# Design review: a nanobody against a ClpX-type ZB domain

The target is a ClpX-type ZB domain-containing protein from Bdellovibrionota; the sequence shown may be only one domain of it.

Target sequence: MRTDLNELKNFLEYDFNKKMEFNPQYYKKAFARDLGISATALNEFLAGKRELSYKNINTVFRYINSRVHCSWCDRHKDNTKFLIQGPRNQYICNICVDKCNEIVRDYCR

Starting nanobody, numbered sequentially along the chain: QVQLQESGGGLVQAGGSLRLSCAASGSSVSIASATWYRQAPGKQREWVATMNSRGNTFYASSVEGRFTLSRDNAKNTVYLQMNSLKPEDTAVYYCNLYKFGRDYWGQGTQVTVSS

Folding the sequences together gives this model.
């Protein structure tokens, strides 16, 4: 959907800005490399001048899905207070730990 | 602009069933994590159920076996099927979508279960 691509654009701008906060020398060409797409494709997509190809959309989705995230609720590390790593690189966030605690309380009644 | 609209609430007798809908506009539900919460008067908001982006579902122990989450991508809607309703299920039910680092919330739908 076109609205999903607008949300993707907004997320990519957010993610780039977060990386610049930690490293002011971080730049769009480096971000394009990290995403796995060309700088031209990234810059034109963010500027609204053209859409990403299907290949580039899939590559960007792989980048998003490869980020450390909660295996229960999909929240990325940046949207949680903490993640606890489990086996096979699975993680649980503080929000889902609280949900588990509610279940444990009910079970132990 | 993303908007969520919950519907399907109402008054039902104990033991009855309702199906809540969370219809999304401006965003697709197909790759989002969908969560239902509920809040009874004077209580804190309580987690009910989550369907993650891979389609795995998780339920609070109070609703496990009675409630079922599902997703219809063609209608861009998430459903909560609520069976064997109890008076303690009475609450305003809220839909949440998490997608691309952001949370989206609906305004809620009232469910009232009479004894």
């Amino acid at each position: 959907m076109r609205t999903d691509l607008n949300e993707l654009k907004n997320f990519l701008e957010y993610d780039f800005n977060k990386k610049m906060e930690f490293n002011p020398q971080y730049y769009k060409k480096a971000f394009a490399r990290d995403l796995g797409i060309s700088a031209t494709a990234l810059n034109e997509f963010l500027a609204g001048k053209r859409e990403l190809s299907y290949k580039n959309i899939n590559t960007v989705f792989r980048y998003i899905n490869s980020r450390v995230h909660c295996s229960w609720c999909d929240r990325h590390k940046d949207n949680t207070k903490f993640l606890i790593q489990g086996p096979r690189n699975q993680y649980i966030c503080n929000i889902c730990v609280d949900k588990c605690n509610e279940i444990v309380r009910d079970y132990c009644r | 602009q993303v908007q969520l609209q919950e519907s399907g609430g109402g008054l039902v007798q104990a033991g009855g069933s309702l199906r809540l809908s969370c219809a999304a506009s401006g965003s697709s539900v197909s790759i989002a994590s969908a969560t239902w919460y509920r809040q009874a008067p004077g209580k804190q908001r309580e987690w009910v159920a989550t369907m993650n982006s891979r389609g795995n579902t998780f339920y609070a122990s109070s609703v496990e076996g009675r409630f079922t989450l599902s997703r219809d991508n063609a209608k861009n809607t998430v459903y909560l099927q609520m069976n064997s309703l109890k008076p303690e299920d009475t609450a305003v039910y809220y839909c949440n979508l998490y997608k691309f680092g952001r949370d989206y919330w609906g305004q809620g739908t009232q469910v009232t279960v009479s004894s």

No experimental measurements were used: the structures and the binding effects below are all computational predictions, and whether any of these designs really binds is unknown.

## 1. S33G

The first step made one substitution in the starting design, S33G, in CDR1. It was expected to weaken binding, so the starting design remained the template, meaning the best design so far, against which each step is compared.

In the template, the binder's Ser33 sat against a loop of the target. Its side chain hydrogen-bonded to the backbone of the target's Cys73, and it also packed against the target's Asp74. The variant could not be placed reliably, so its new contacts are unknown. Glycine has no side chain with which to make either contact, which probably explains the loss.

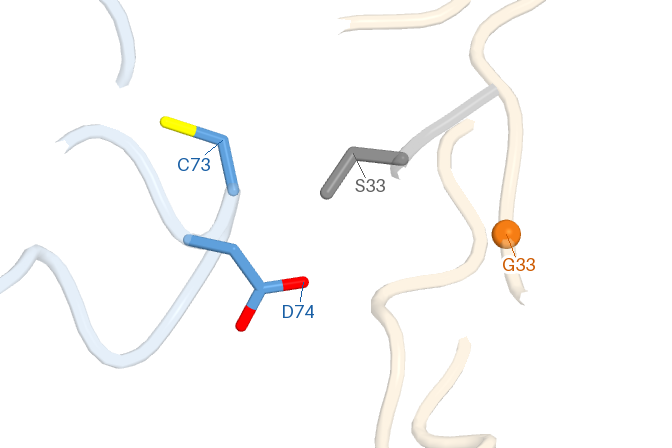
Close-up of S33G with the target's Cys73 and Asp74, the old side chain in gray, the new one in orange and the target's residues in blue. Each close-up shows one of several predicted models, with close polar atoms joined by dashes; only those that persist from model to model count as bonds in the text.

## 2. R54Y and K99N

This step combined R54Y in CDR2 with K99N in CDR3. For the double variant, binding to the target probably deteriorated badly, and the template was kept.

Both original residues were positively charged and faced acids on the target. The binder's Arg54 formed a salt bridge with the target's Asp74 and hydrogen-bonded to the backbone of Ser71. The binder's Lys99 formed salt bridges with Asp4 and Glu7, on a target helix. Neither tyrosine nor asparagine carries a positive charge, so lost charge pairing is a likely reason. The variant had no dependable modelled placement, and the step does not show which substitution did more harm.

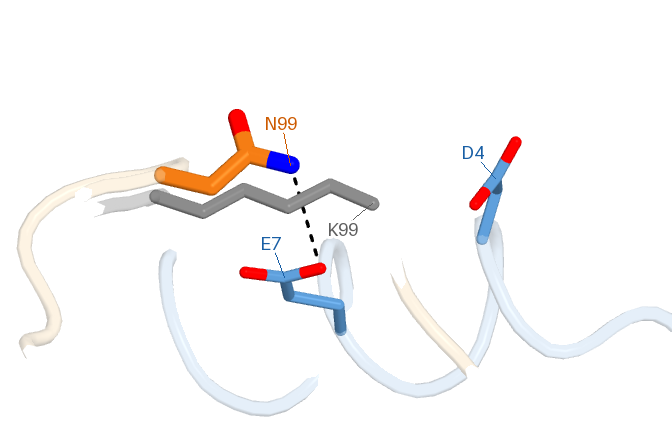
Close-up of K99N with the target's Asp4 and Glu7.

## 3. S33V and Y98G

Here S33V in CDR1 was paired with Y98G in CDR3. Once both were adopted, the binder was predicted to bind the target far more loosely, and the template did not change.

Ser33 held the same contacts with Cys73 and Asp74 as before. The binder's Tyr98 was one of the busiest residues in the interface: it packed on the target's Asp74, Arg75 and Asn79, and hydrogen-bonded to the side chains of His76 and Asn79 and to the backbone of His76. Valine cannot hydrogen-bond through its side chain, and glycine gives up the whole aromatic ring, so both changes plausibly contributed. Their shares cannot be separated, and the new contacts could not be modelled with confidence.

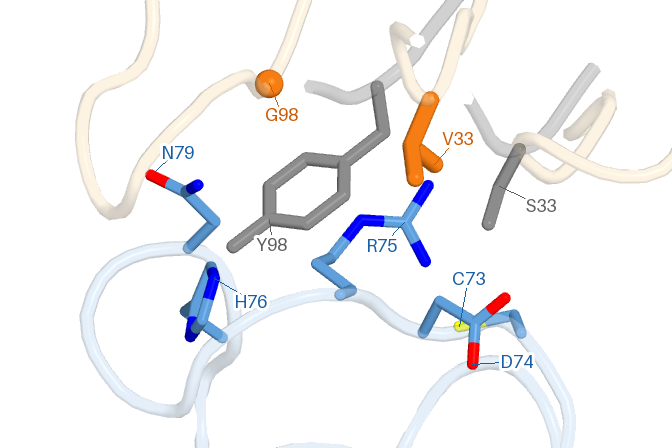
Close-up of Y98G and S33V with the target's Cys73, Asp74, Arg75, His76 and Asn79.

## 4. G26E

This step made a single substitution, G26E, in CDR1. For G26E, predicted binding to the target was higher, and the variant became the new template.

Gly26 had sat near the target's Thr3 and Glu7 with almost no contact. Glu26 packed on Thr3 and hydrogen-bonded to it through both its side chain and its backbone. Elsewhere, the binder's Tyr98 lost its hydrogen bond to the side chain of His76. The likely reason for the gain is that a longer, polar side chain reached a threonine that glycine had left unused.

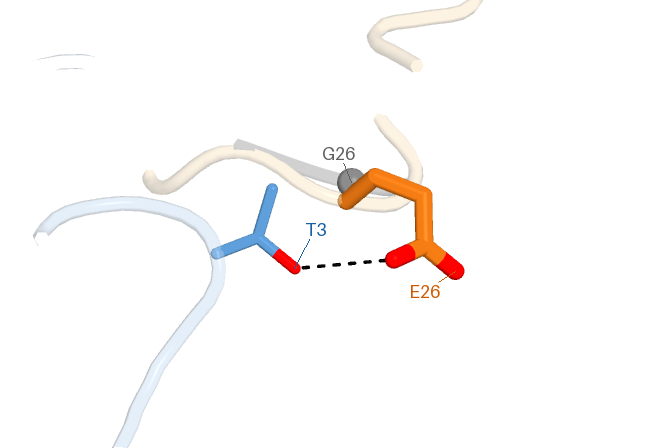
Close-up of G26E with the target's Thr3.

## 5. G101P and Y104E

Two CDR3 substitutions were made together, G101P and Y104E. In this variant, the bond with the target was modelled as far weaker than in the template, which therefore stayed in place.

The binder's Gly101 made only slight contact with the target's Asn79, while its Tyr104 hydrogen-bonded to the target's Glu7. Glutamate at 104 would put a negative charge near another one, a plausible source of repulsion. Proline could also have disturbed the loop, since it restricts the backbone. The pair was not separated, and no trustworthy placement was available to show what replaced the old contacts.

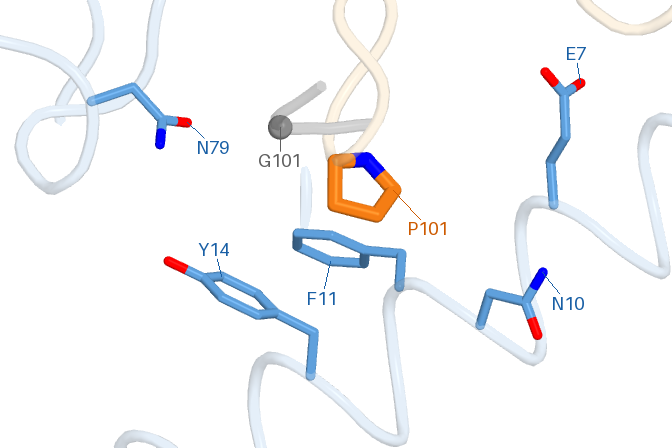
Close-up of G101P, laid onto the earlier design's pose, with the target's Glu7, Asn10, Phe11, Tyr14 and Asn79.

## 6. Y59F

The substitution here was Y59F, in CDR2. After Y59F, the binder was predicted to hold on to the target about as tightly as the template did, and the template was not replaced.

Tyr59 lay at the margin of the interface, only just reaching the target's Ile103, and Phe59 did the same. The change removes a hydroxyl group that had no listed hydrogen bond to the target, which fits the flat result. A hydrogen bond between the binder's Thr50 and the target's Lys99 disappeared, with no predicted net cost.

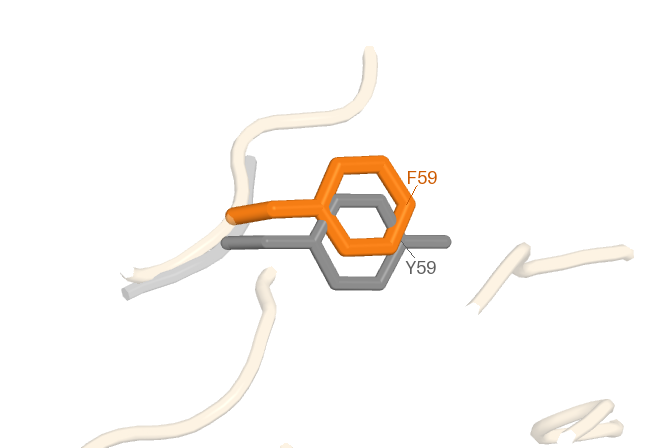
Close-up of Y59F, with no target residue close enough to be drawn.

## 7. D103E

This step tested D103E, in CDR3. The substitution was expected to weaken binding severely, and the template was retained.

The binder's Asp103 formed a salt bridge with the target's Arg75, in the same loop region that Tyr98 contacts. Glutamate keeps the negative charge but is longer, so charge alone does not account for the drop. The extra length may not have fitted here. That remains an inference, because the variant's own contacts could not be modelled reliably.

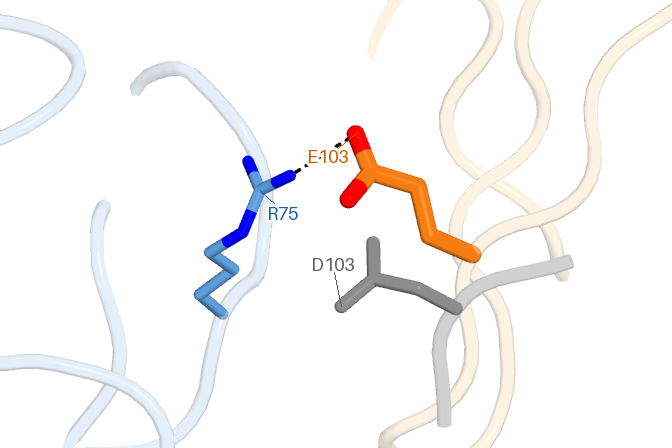
Close-up of D103E with the target's Arg75.

## 8. S33D and Y104D

S33D in CDR1 was combined with Y104D in CDR3. For this double variant, binding to the target probably deteriorated by a wide margin, and the template stood.

Ser33 was still hydrogen-bonded to the backbone of Cys73 and packed on Asp74, and Tyr104 still hydrogen-bonded to Glu7. Each substitution therefore brought a negative charge close to an acid on the target, and repulsion is the likely reason for the loss. The two effects were not isolated, and the variant could not be positioned with confidence.

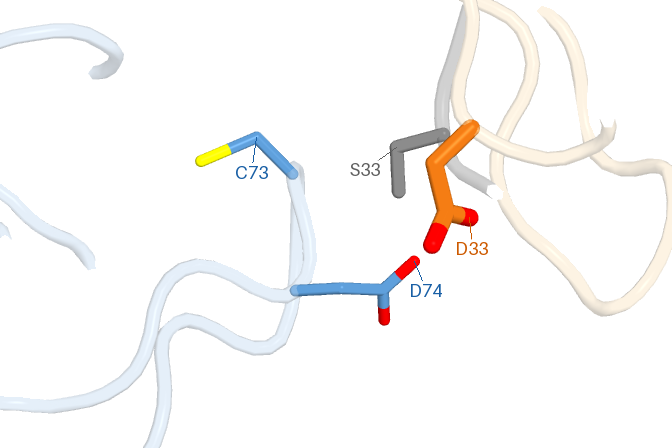
Close-up of S33D, laid onto the earlier design's pose, with the target's Cys73 and Asp74.

## 9. G101Y

This step made one substitution in CDR3, G101Y. Once it was adopted, the binder was predicted to bind the target more tightly, and the variant became the template.

Gly101 had only grazed the target's Asn79. Tyr101 packed on Phe11, Arg67 and His76 and hydrogen-bonded to Arg67, joining a helix residue to the neighboring loop. In exchange, Glu26 lost its side-chain hydrogen bond to Thr3 and its packing there. A large aromatic side chain with a polar end probably suited this mixed surface well enough to outweigh that loss.

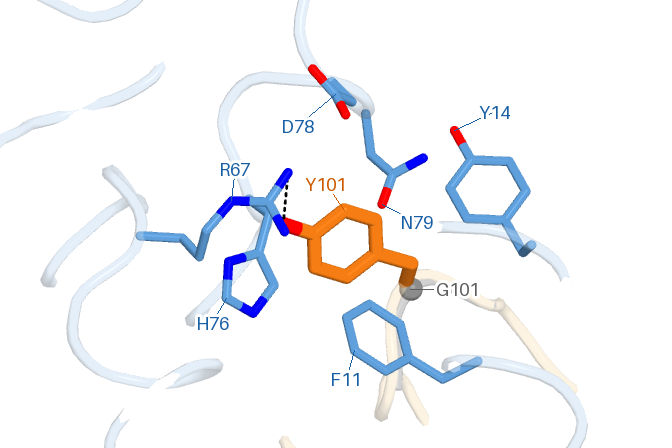
Close-up of G101Y with the target's Phe11, Tyr14, Arg67, His76, Asp78 and Asn79.

## 10. K99R

The substitution was K99R, in CDR3. For K99R, predicted binding to the target was lower, and the template was carried on unchanged.

Lys99 formed salt bridges with both Asp4 and Glu7 and packed on Glu7. Arg99 kept only the salt bridge with Glu7. Nearby, Ser27 lost its hydrogen bond to Glu7 and Ser28 its backbone hydrogen bond to Asp4, while Asn52 lost one to the backbone of Trp72. Tyr101 gained packing on Asn79. Since the positive charge was preserved, the bulkier arginine probably fitted less well between the two acids.

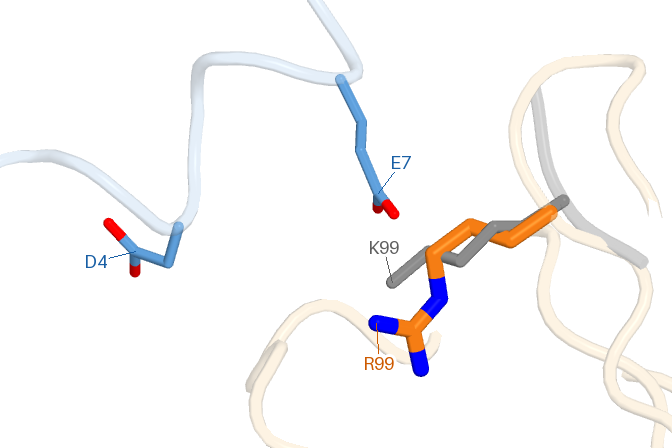
Close-up of K99R with the target's Asp4 and Glu7.

## 11. S28Y and T50G

This step joined S28Y in CDR1 to T50G in CDR2. In the double variant, the bond with the target was modelled as much weaker than in the template, which was kept.

Ser28 hydrogen-bonded to the target's Asp4 through its backbone, and Thr50 made only marginal contact with the target's Lys99. A bulky tyrosine might have crowded the area around Asp4, but this step cannot separate that from the effect of T50G. No reliable placement was obtained for either new residue.

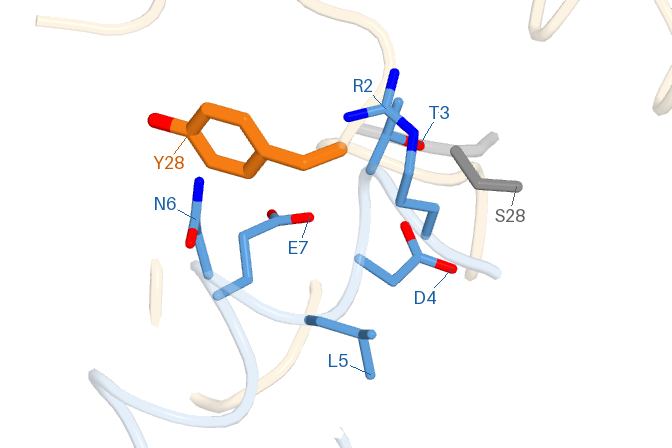
Close-up of S28Y, laid onto the earlier design's pose, with the target's Arg2, Thr3, Asp4, Leu5, Asn6 and Glu7.

## 12. F100Q

The CDR3 substitution F100Q was made alone. After F100Q, the binder was predicted to hold on to the target far more loosely than the template did, and the template remained.

The binder's Phe100 packed on the target's Leu8, Phe61 and Ile64, a greasy patch formed by helices, and also touched Glu7. Glutamine is polar and has no aromatic ring, so it is probably a poor match for that patch. The model gave no dependable view of any contacts it might have made instead.

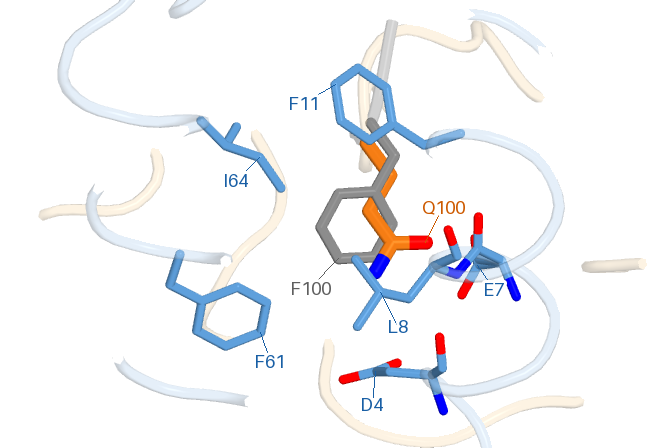
Close-up of F100Q, laid onto the earlier design's pose, with the target's Asp4, Glu7, Leu8, Phe11, Phe61 and Ile64.

## 13. T50G

T50G, in CDR2, was now tested without a partner. It was expected to weaken binding severely, and the template was left as it was.

Thr50 made only slight contact with the target's Lys99, so the contacts do not explain so large a drop. Glycine makes a backbone more flexible, and a less well-ordered CDR2 is one possible cause. The variant could not be placed confidently. The result does show that T50G alone was predicted to be very damaging, whatever S28Y added in the earlier pair.

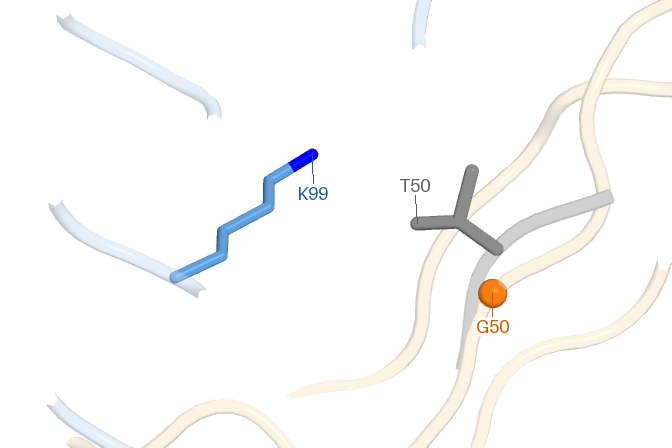
Close-up of T50G with the target's Lys99.

## 14. S53R and R102F

This step combined S53R in CDR2 with R102F in CDR3. For the double variant, binding to the target probably improved, and both substitutions passed into the new template.

Ser53 had hydrogen-bonded to Asp74 through both backbone and side chain. Arg53 kept the backbone bond, packed on Asp74 and added a hydrogen bond to Asn65. Arg102 had scarcely met the target's Asn10, whereas Phe102 packed on Asn10 and Tyr14. Ser28 and Ser33 also gained side-chain hydrogen bonds, to Asp4 and Asp74 respectively, though Ser33 no longer packed on Asp74. The broader contact at both sites plausibly helped, but the credit cannot be divided.

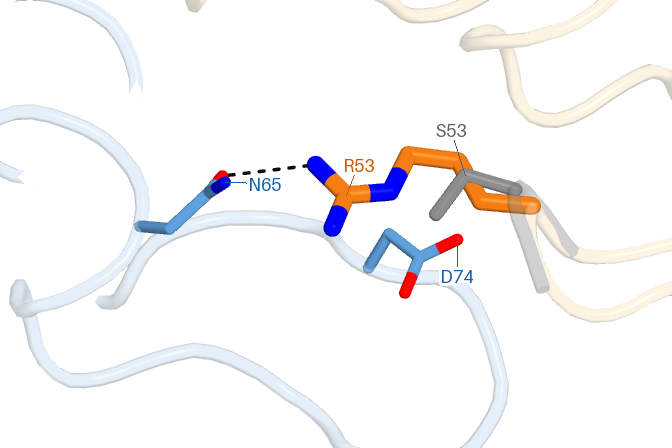
Close-up of S53R with the target's Asn65 and Asp74.

## 15. S33H

Position 33 in CDR1 was changed again, this time by S33H. Once it was adopted, the binder was predicted to bind the target far more loosely, and the template was not replaced.

Ser33 now hydrogen-bonded to the backbone of Cys73 and to the side chain of Asp74. Histidine can also form hydrogen bonds, so lost polarity is not an obvious explanation. Its much larger side chain probably did not fit where serine had been. No reliable placement was available to confirm this.

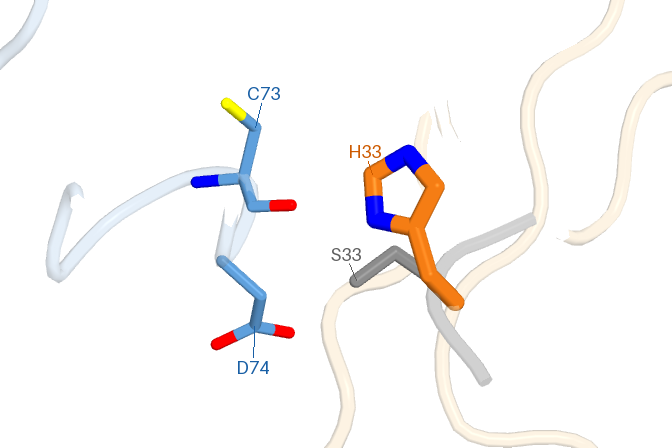
Close-up of S33H, laid onto the earlier design's pose, with the target's Cys73 and Asp74.

## 16. R53S and Y101G

This step made R53S in CDR2 together with Y101G in CDR3, returning both positions to their starting residues. For this pair, predicted binding to the target was lower, and the template was retained.

Arg53 lost its hydrogen bond to Asn65 and its packing on Asp74, although Ser53 regained a side-chain hydrogen bond to Asp74. Tyr101 had packed on Phe11, Tyr14, Arg67, His76 and Asp78 and hydrogen-bonded to Arg67; Gly101 made only faint contact with His76 and Asn79. Phe100 gained packing on Phe11, which did not make up the difference. The lost contact area probably mattered, but the two reversals were not separated.

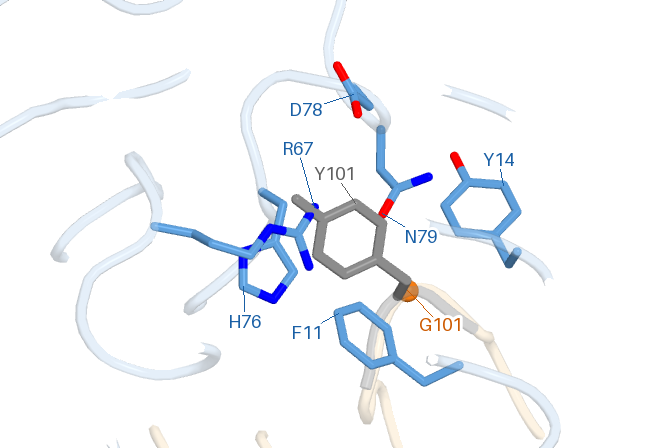
Close-up of Y101G with the target's Phe11, Tyr14, Arg67, His76, Asp78 and Asn79.

## 17. S27H

The substitution was S27H, in CDR1. In this variant, the bond with the target was modelled as weaker than in the template, so S27H was not carried forward.

Ser27 hydrogen-bonded to the target's Glu7. His27 kept that bond and added packing on Glu7, so the local contacts alone would not suggest a loss. Elsewhere, however, Val2 lost its packing on Glu7, Ser28 its side-chain hydrogen bond to Asp4, and Tyr98 its packing on Asn79. The larger histidine may have disturbed its surroundings.

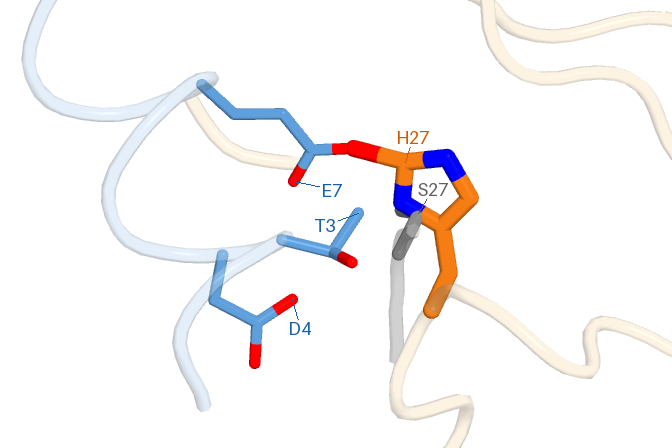
Close-up of S27H with the target's Thr3, Asp4 and Glu7.

## The resulting design

The best design overall was the template from step 14, carrying G26E, S53R, G101Y and R102F. It was predicted to bind far better than the starting design, with moderate confidence in its modelled interface.

Final nanobody sequence: QVQLQESGGGLVQAGGSLRLSCAASESSVSIASATWYRQAPGKQREWVATMNRRGNTFYASSVEGRFTLSRDNAKNTVYLQMNSLKPEDTAVYYCNLYKFYFDYWGQGTQVTVSS

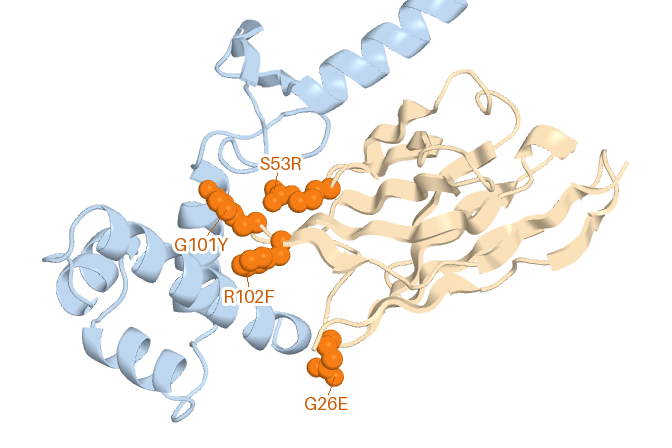
The whole final complex, with the target in pale blue, the binder in pale orange and the side chains that differ from the start shown as orange spheres.

## What this target wants from a binder

The predictions favor a binder that places an aromatic CDR3 against the target's helices and matches charges around them. Phe100 should stay hydrophobic, because its polar replacement was predicted to be very costly. Tyrosine at 101 is well supported: it helped when added alone, and a paired reversal was unfavorable. Phenylalanine at 102 and arginine at 53 look useful, but they were introduced together, so their separate values remain open. Tyr98 and Tyr104 are best kept, though with less certainty, since each was changed only alongside another residue.

Charge needs the right shape as well as the right sign. Lysine at 99 suits the target's Asp4 and Glu7 better than arginine did, and aspartate at 103 suits Arg75 better than glutamate did. Arg54 pairs with Asp74 and is worth keeping, although it was tested only in combination. New acids near Glu7 or Asp74 are best avoided.

In CDR1, position 33 favors a small side chain that can hydrogen-bond: glycine and histidine each weakened predicted binding alone, as did valine and aspartate in pairs. Serine at 27 was preferred to histidine. Glutamate at 26 helped when introduced, although its side-chain contact with Thr3 later disappeared. Thr50 should not become glycine, even though its contacts do not show why, while position 59 appears to tolerate either tyrosine or phenylalanine.